The target is a DUF192 domain-containing protein from Actinomycetota, possibly one domain of a longer chain.

Target sequence: MDAARFDDLPRREVRGSYVPVAVDFRARLLGLAFLDRAESGPGLLLPRCSSVHTFGMKFALDVYFLGPDDTILSARRAVPARRFVACRGAAAVLEIPA

The starting design, an 86-residue minibinder: QNEEELEAFLELLKDMAYYLQLSFEEKEEEFDEENREALFEYIRRVAEELRERAKEELSEEQFEEYIKKLENIVSEADINYRLALQ

Co-folded model of the target and the binder:
Amino acid sequence: MDAARFDDLPRREVRGSYVPVAVDFRARLLGLAFLDRAESGPGLLLPRCSSVHTFGMKFALDVYFLGPDDTILSARRAVPARRFVACRGAAAVLEIPA
Amino acid sequence: QNEEELEAFLELLKDMAYYLQLSFEEKEEEFDEENREALFEYIRRVAEELRERAKEELSEEQFEEYIKKLENIVSEADINYRLALQ
């Protein structure tokens, strides 16, 4: 069951995952931070984004940097908390609980 | 409620700024100059948004107190970042 954090967010399919889309500042800043893994759901898509932080995270993230058509430009597996990662040229970021 | 959430955002930003400072003091291979610049710019962008939200959501007294904390975080990050580039 997804946490209430995502109830007002649109969802779309991206690379086989049906995930909420972080369309507002709160969702984009928080990401999956402060959630237990059981609360995080399938993941989160950050549109128009080329960087991601893991501050406040309670678990590791698989981070996928996507091009405009959802192709993977770069992938970072099991990114621990308290990190900042970026990919120049990315159009979106897909965060998946590791 | 809104005040508690804004304080949580402030703590996130403070942690990011502190981590940026530590990245200059330790040899971390995942923190090259491009990543440090990107994090610094991210901190500045987030701070701009928090300033606007605090203005909208807090009383005048709470806003002035919040902005003081926020500007301290950004100012220290800016100073440390500029010194590290020398």

The binder meets the target with two helices. Its first runs past target F25, R26, L29, L30, F34, H53 and F55, while its second covers target F25, L29, H53 and F84. The contact is largely hydrophobic, with salt bridges from binder E5 to target R26 and binder E34 to target R88. All structures and binding effects here are predictions from computer models, not measurements. Each variant is compared with its parent, the best design up to that point, and substitutions always refer to the binder.

What does M16K/F31M/Y42L do? M16, in the first helix, touches target H53 and F55; Y42, in the second, touches target H53 and F84; loop residue F31 has no steady partner.

Result: The modelled interface deteriorates sharply, and no reliable binding pose emerges. A charge among aromatic rings or the loss of the tyrosine ring could each be costly, but their effects cannot be separated.

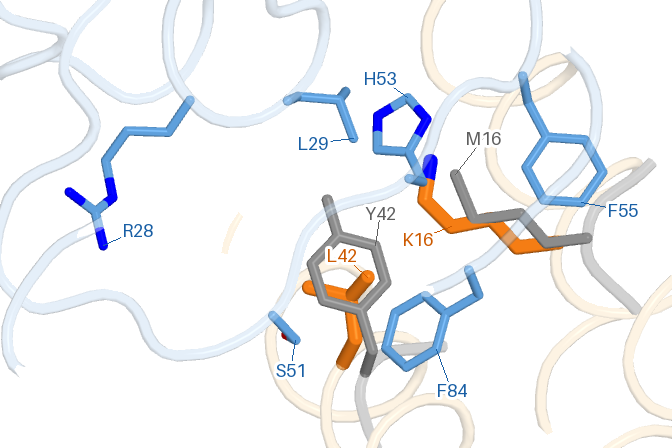
M16K and Y42L near target H53, F55 and F84, with old side chains gray, new ones orange and target residues blue. Throughout, dashed lines are the polar contacts of just the one model drawn; the description keeps to bonds found in a majority of the models.

How does F9L/E30D fare? F9, in the first helix, lies against target F25, L29 and L30, and loop residue E30 makes no steady contact.

Result: The variant is a poorer predicted binder. L9 keeps target L29 and L30 but loses F25, as do binder L50 and R53. New salt bridges, including D30 to target R76, apparently do not make up for leaving that ring less covered.

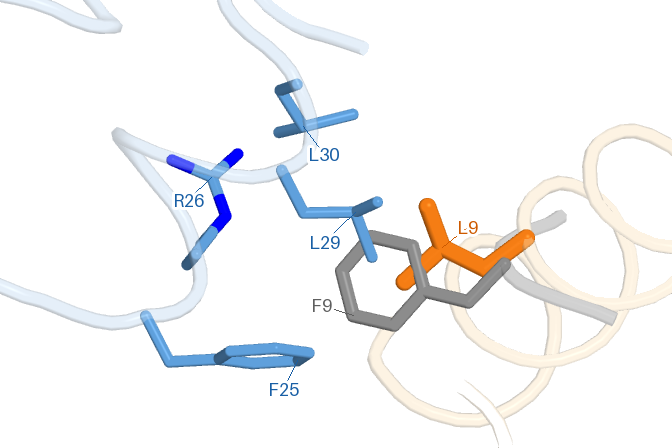
F9L beside target F25, R26, L29 and L30.

What happens when E5Y/E34L replaces the glutamates paired with target R26 and R88?

Result: The change is predicted to be harmful. Y5 only grazes target M1 and R26, and L34 finds no steady partner. Neither uncharged side chain can form a salt bridge, which probably explains the loss.

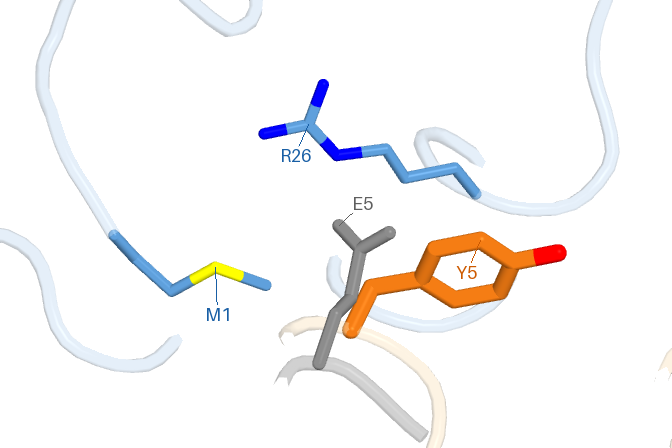
E5Y with target M1 and R26.

What of M16Q/E30S, which puts an amide where methionine meets target H53 and F55 and shortens a loop residue with no steady contact?

Result: This is a much poorer predicted binder, with no dependable pose. Glutamine is close to methionine in length but polar, so the likely problem is a poor match to the aromatic surface.

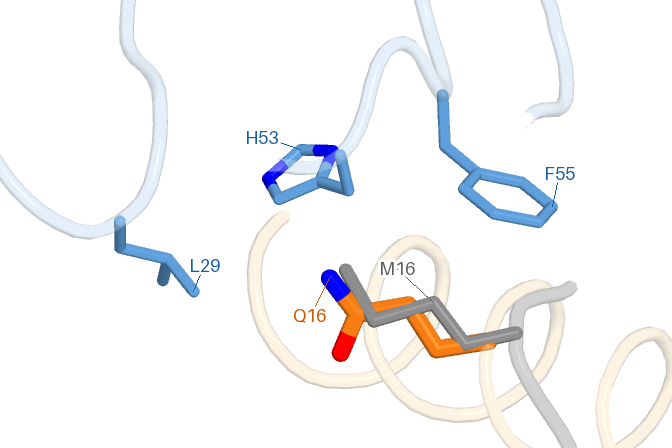
M16Q near target L29, H53 and F55.

How does the first helix respond to D15N/M16K? Both original residues rest on target F55, and M16 also reaches target H53.

Result: The modelled interface deteriorates severely, leaving the binder's placement uncertain. Every variant so far with a polar residue 16 behaves this way, which suggests a need for hydrophobic contact, although D15N may contribute.

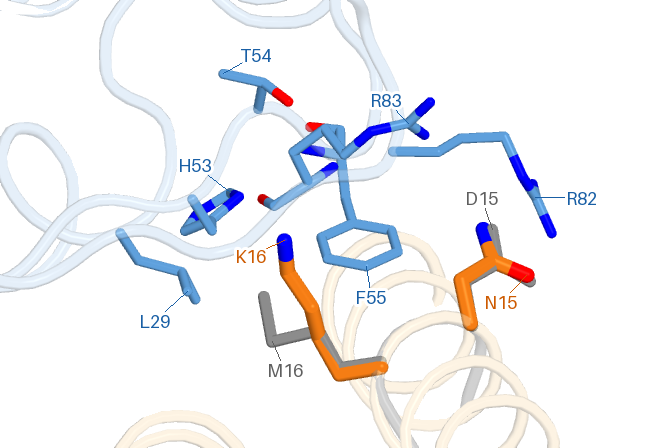
M16K and D15N, laid onto the parent's pose, near target H53, F55 and R82.

What follows from L12K/L39V/E49D? L12, in the first helix, contacts target F34 and F55; in the second, L39 contacts target F84 and E49 contacts target F25.

Result: The combination is predicted to be very harmful and yields no trustworthy pose. Burying lysine between phenylalanines is a plausible cause, though the shorter side chains at 39 and 49 may also give up packing.

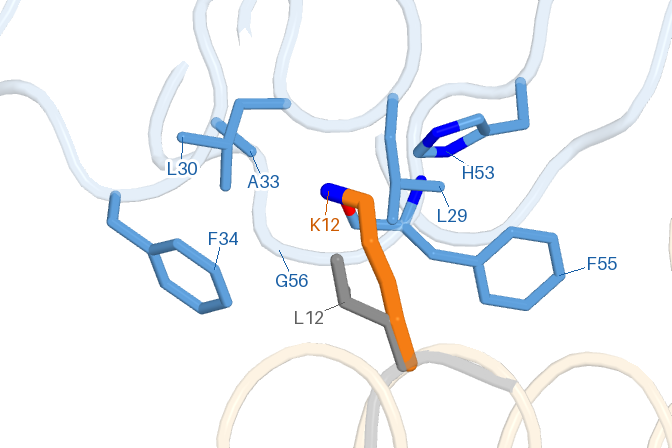
L12K, laid onto the parent's pose, among target L29, F34, H53 and F55.

What does V46S/L50I do to the second helix, where V46 touches target L29 and L50 touches target F25?

Result: The modelled interface improves, and this variant becomes the parent. S46 now meets target F25, while I50 spans target F25 and L29. Elsewhere, binder Y42 gains target L29, E11 gains target F34 and D15 pairs with target R82, although binder F9 and R53 leave F25. The pair may let the helix settle more snugly, but neither substitution can be credited alone.

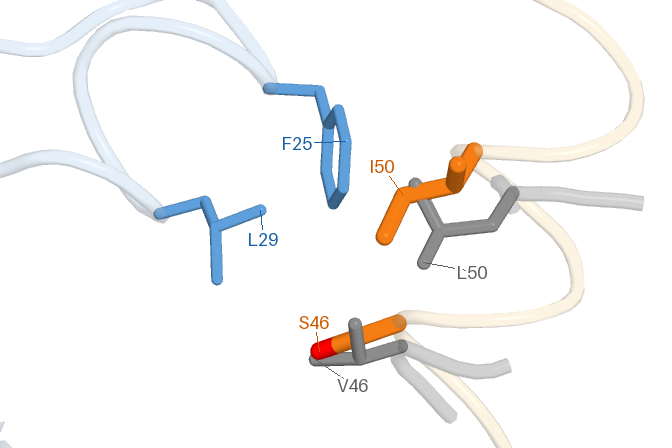
V46S and L50I facing target F25 and L29.

How does D15E/E28D/E34S compare with this parent? D15 touches target F55 and pairs with target R82, loop residue E28 has no steady contact, and E34 pairs with target R88.

Result: The change is predicted to be harmless but brings no gain, so the parent stays. E15 retains target F55 without the salt bridge, and D28 and S34 have no steady partners. Both lost bridges seem dispensable here, hinting that the earlier E5Y/E34L suffered mainly at position 5.

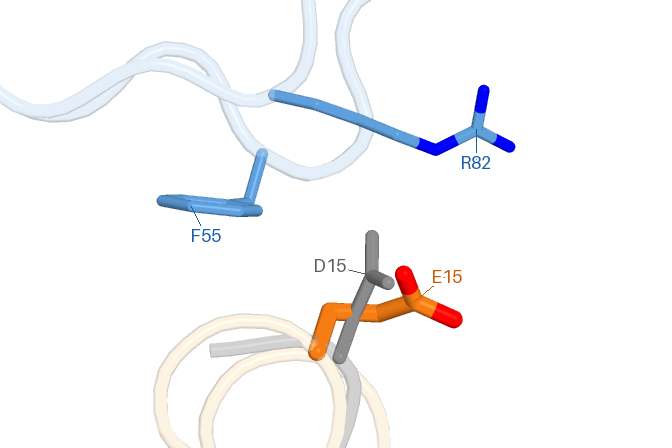
D15E beside target F55 and R82.

What about I50F/R53K/S75A? I50 covers target F25 and L29, R53 sits against the like-charged target R26, and S75, in the third helix, has no steady contact.

Result: The variant is a far poorer predicted binder. F50 hardly reaches target F25 and loses L29, while K53 moves to F25. Binder L12 also loses target L29 and H53, and binder E11 loses target F34. The larger ring may fit badly enough to displace the neighbouring helix too.

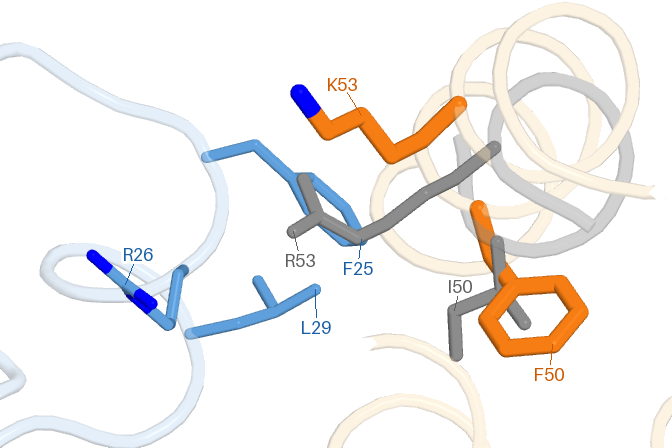
I50F and R53K with target F25, R26 and L29.

What is the effect of L12F/E28A? In the parent, L12 nestles among target L29, F34, H53 and F55, while E28 has no steady partner.

Result: The modelled interface deteriorates greatly, and no convincing pose is found. Phenylalanine is hydrophobic like leucine, so its bulk and rigid shape are the likelier difficulty.

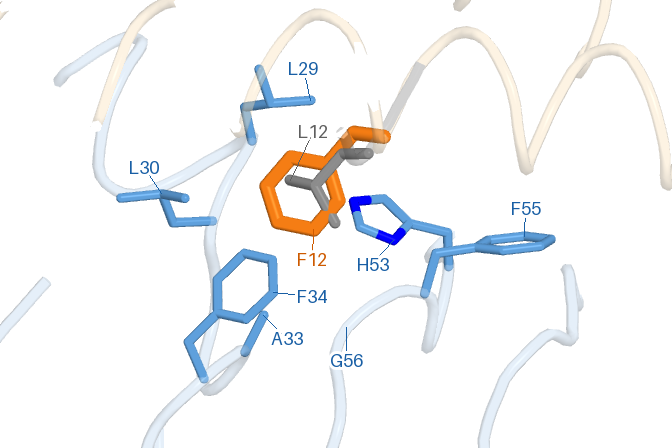
L12F surrounded by target L29, F34, H53 and F55.

Where does Y19A/S46D lead, given that Y19, in the first helix, leans on target F55 and S46 on target F25?

Result: It is predicted to be strongly harmful, with no well-defined pose. Alanine removes an aromatic contact and aspartate puts a charge beside a nonpolar ring; either could be responsible.

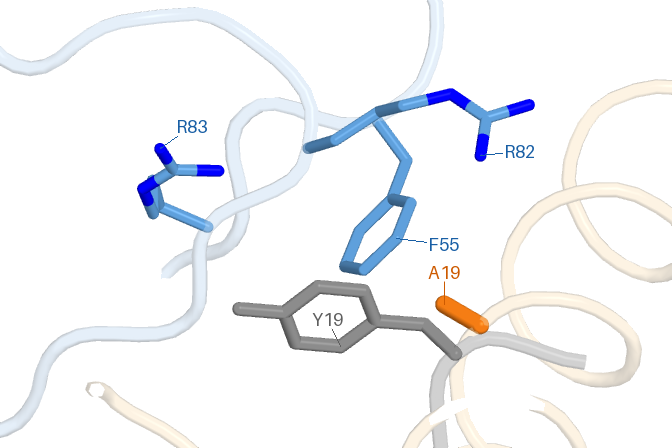
Y19A near target F55, R82 and R83.

How does L12M/E30D/S46Y turn out? L12 occupies the site formed by target L29, F34, H53 and F55, E30 pairs with target R76 in this parent, and S46 touches target F25.

Result: This is a much poorer predicted binder. M12 holds target L29 and F34 but loses H53 and F55, and D30 keeps its bridge. Y46 reaches target F25 and L29, and binder F9 and R53 regain F25, while binder E11 loses target F34. Methionine may fill the site less well, or the bulky tyrosine may prop the surfaces apart.

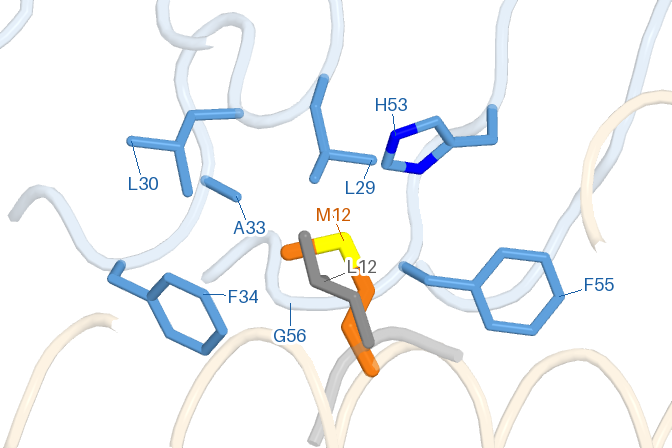
L12M with target L29, F34, H53 and F55.

What comes of D15A/Y19F/A38L? D15 and Y19 both contact target F55, D15 also pairs with target R82, and A38, in the second helix, touches target F84.

Result: The variant is a better predicted binder and becomes the new parent. A15 and F19 stay on target F55, L38 stays on target F84, and binder F31 joins it there. The bridge to R82 is gone. Together, the substitutions offer a more hydrophobic surface to these phenylalanines, which probably outweighs that loss.

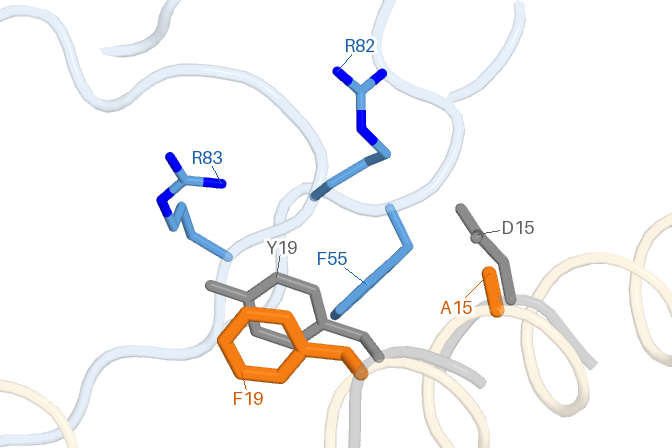
Y19F and D15A near target F55, R82 and R83.

What does L12I/L38A do? It moves the branch point of the residue among target L29, F34, H53 and F55, and restores alanine against target F84.

Result: The modelled interface deteriorates. I12 gains target L30 but loses F55, and A38 still touches target F84. Both the altered shape at 12 and the smaller side chain at 38 could loosen the fit.

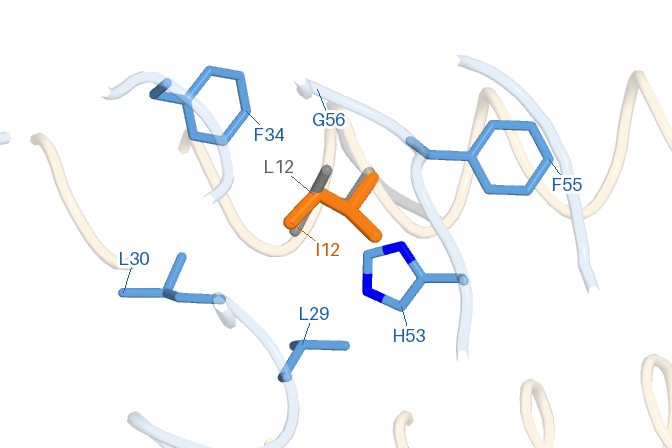
L12I among target L29, L30, F34, H53 and F55.

How does L6I/A8V fare in the first helix, where L6 has no steady contact and A8 touches target F34?

Result: The pair is predicted to be harmful. I6 has no partner and V8 remains on target F34. Binder F9 gains target F25, but binder L12 loses target H53 and I50 loses target L29. Valine's extra bulk may nudge the helix, and both new residues favor helices less than the old.

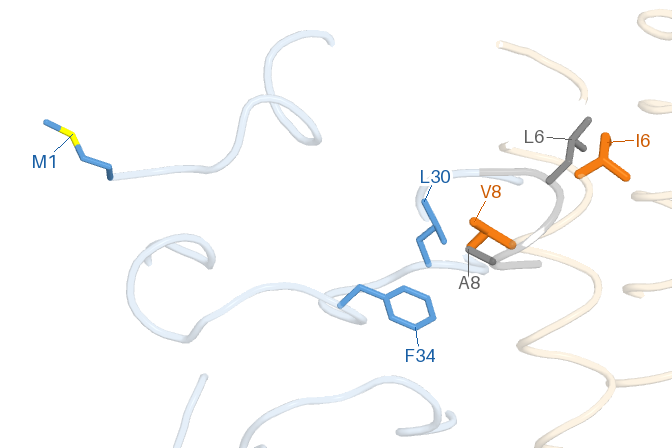
A8V and L6I near target M1, L30 and F34.

What happens with M16L/E34D? M16 lies on target H53 and F55, and E34 pairs with target R88.

Result: The variant is a far poorer predicted binder. L16 keeps both partners, D34 scarcely reaches target R88, and binder E30 and N35 gain target R83 and F84, respectively. These contacts do not explain so large a drop. Since the R88 bridge seemed dispensable earlier, position 16 may need methionine's flexible, unbranched shape as well as its hydrophobicity.

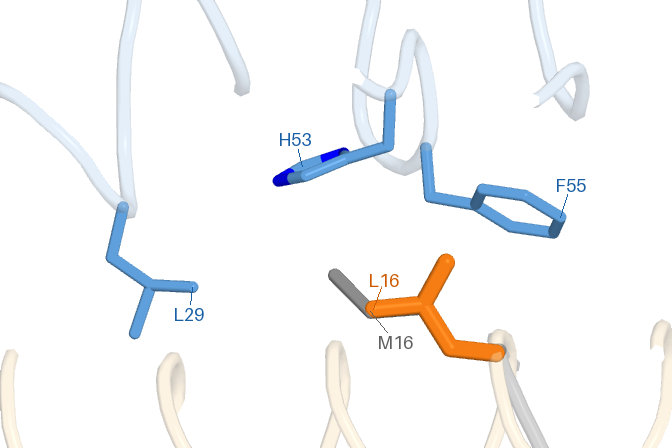
M16L beside target L29, H53 and F55.

What does A8V/E57Q bring? A8 rests on target F34, and E57, in the second helix, has no steady contact.

Result: The modelled interface deteriorates. V8 touches target M1 as well as F34, Q57 has no partner, and binder L12 again loses target H53. That loss occurs in both valine variants, suggesting that extra bulk at 8 disturbs the seating of L12.

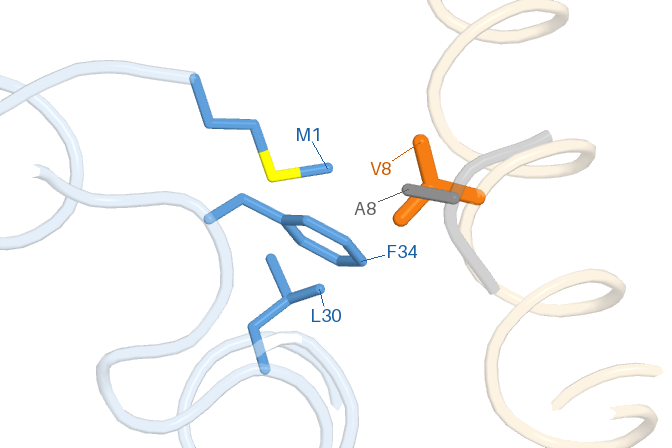
A8V with target M1, L30 and F34.

The best design overall carries D15A/Y19F/A38L/V46S/L50I. It has a confidently modelled interface and is a better predicted binder than the start.

Final sequence: QNEEELEAFLELLKAMAYFLQLSFEEKEEEFDEENRELLFEYIRRSAEEIRERAKEELSEEQFEEYIKKLENIVSEADINYRLALQ

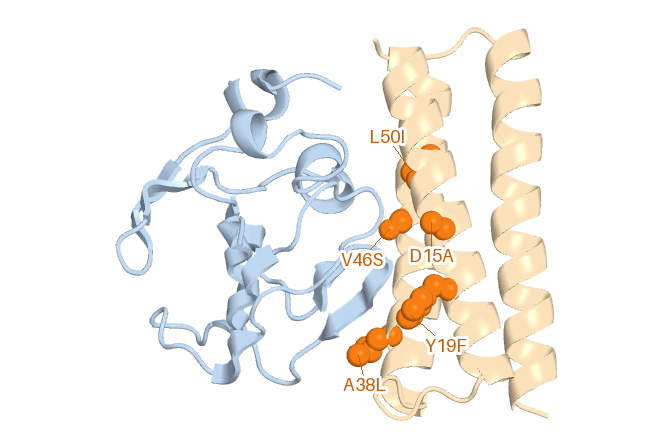
The final complex, with the target pale blue, the binder pale orange and side chains that differ from the start as orange spheres.

For this target, the predictions favor closely fitted hydrophobic contact, though every inference comes from combined substitutions. On the binder's first helix, they favor leucine at 12 among target L29, F34, H53 and F55, and methionine at 16 against target H53 and F55. Small alanines suit 8 and 15, with phenylalanines at 9, by target L29 and L30, and at 19, by target F55. On the second helix, binder L38, L39 and Y42 cover target F84, while a small S46 paired with I50 suits target F25 and L29.

Binder E5 appears worth keeping opposite target R26, whereas the salt bridges to target R82 and R88 look optional. The predictions argue against charged or polar residues at binder 12 and 16, and even against the hydrophobic replacements tried there. They also disfavor charge at 46 and added bulk at 8, 46 or 50.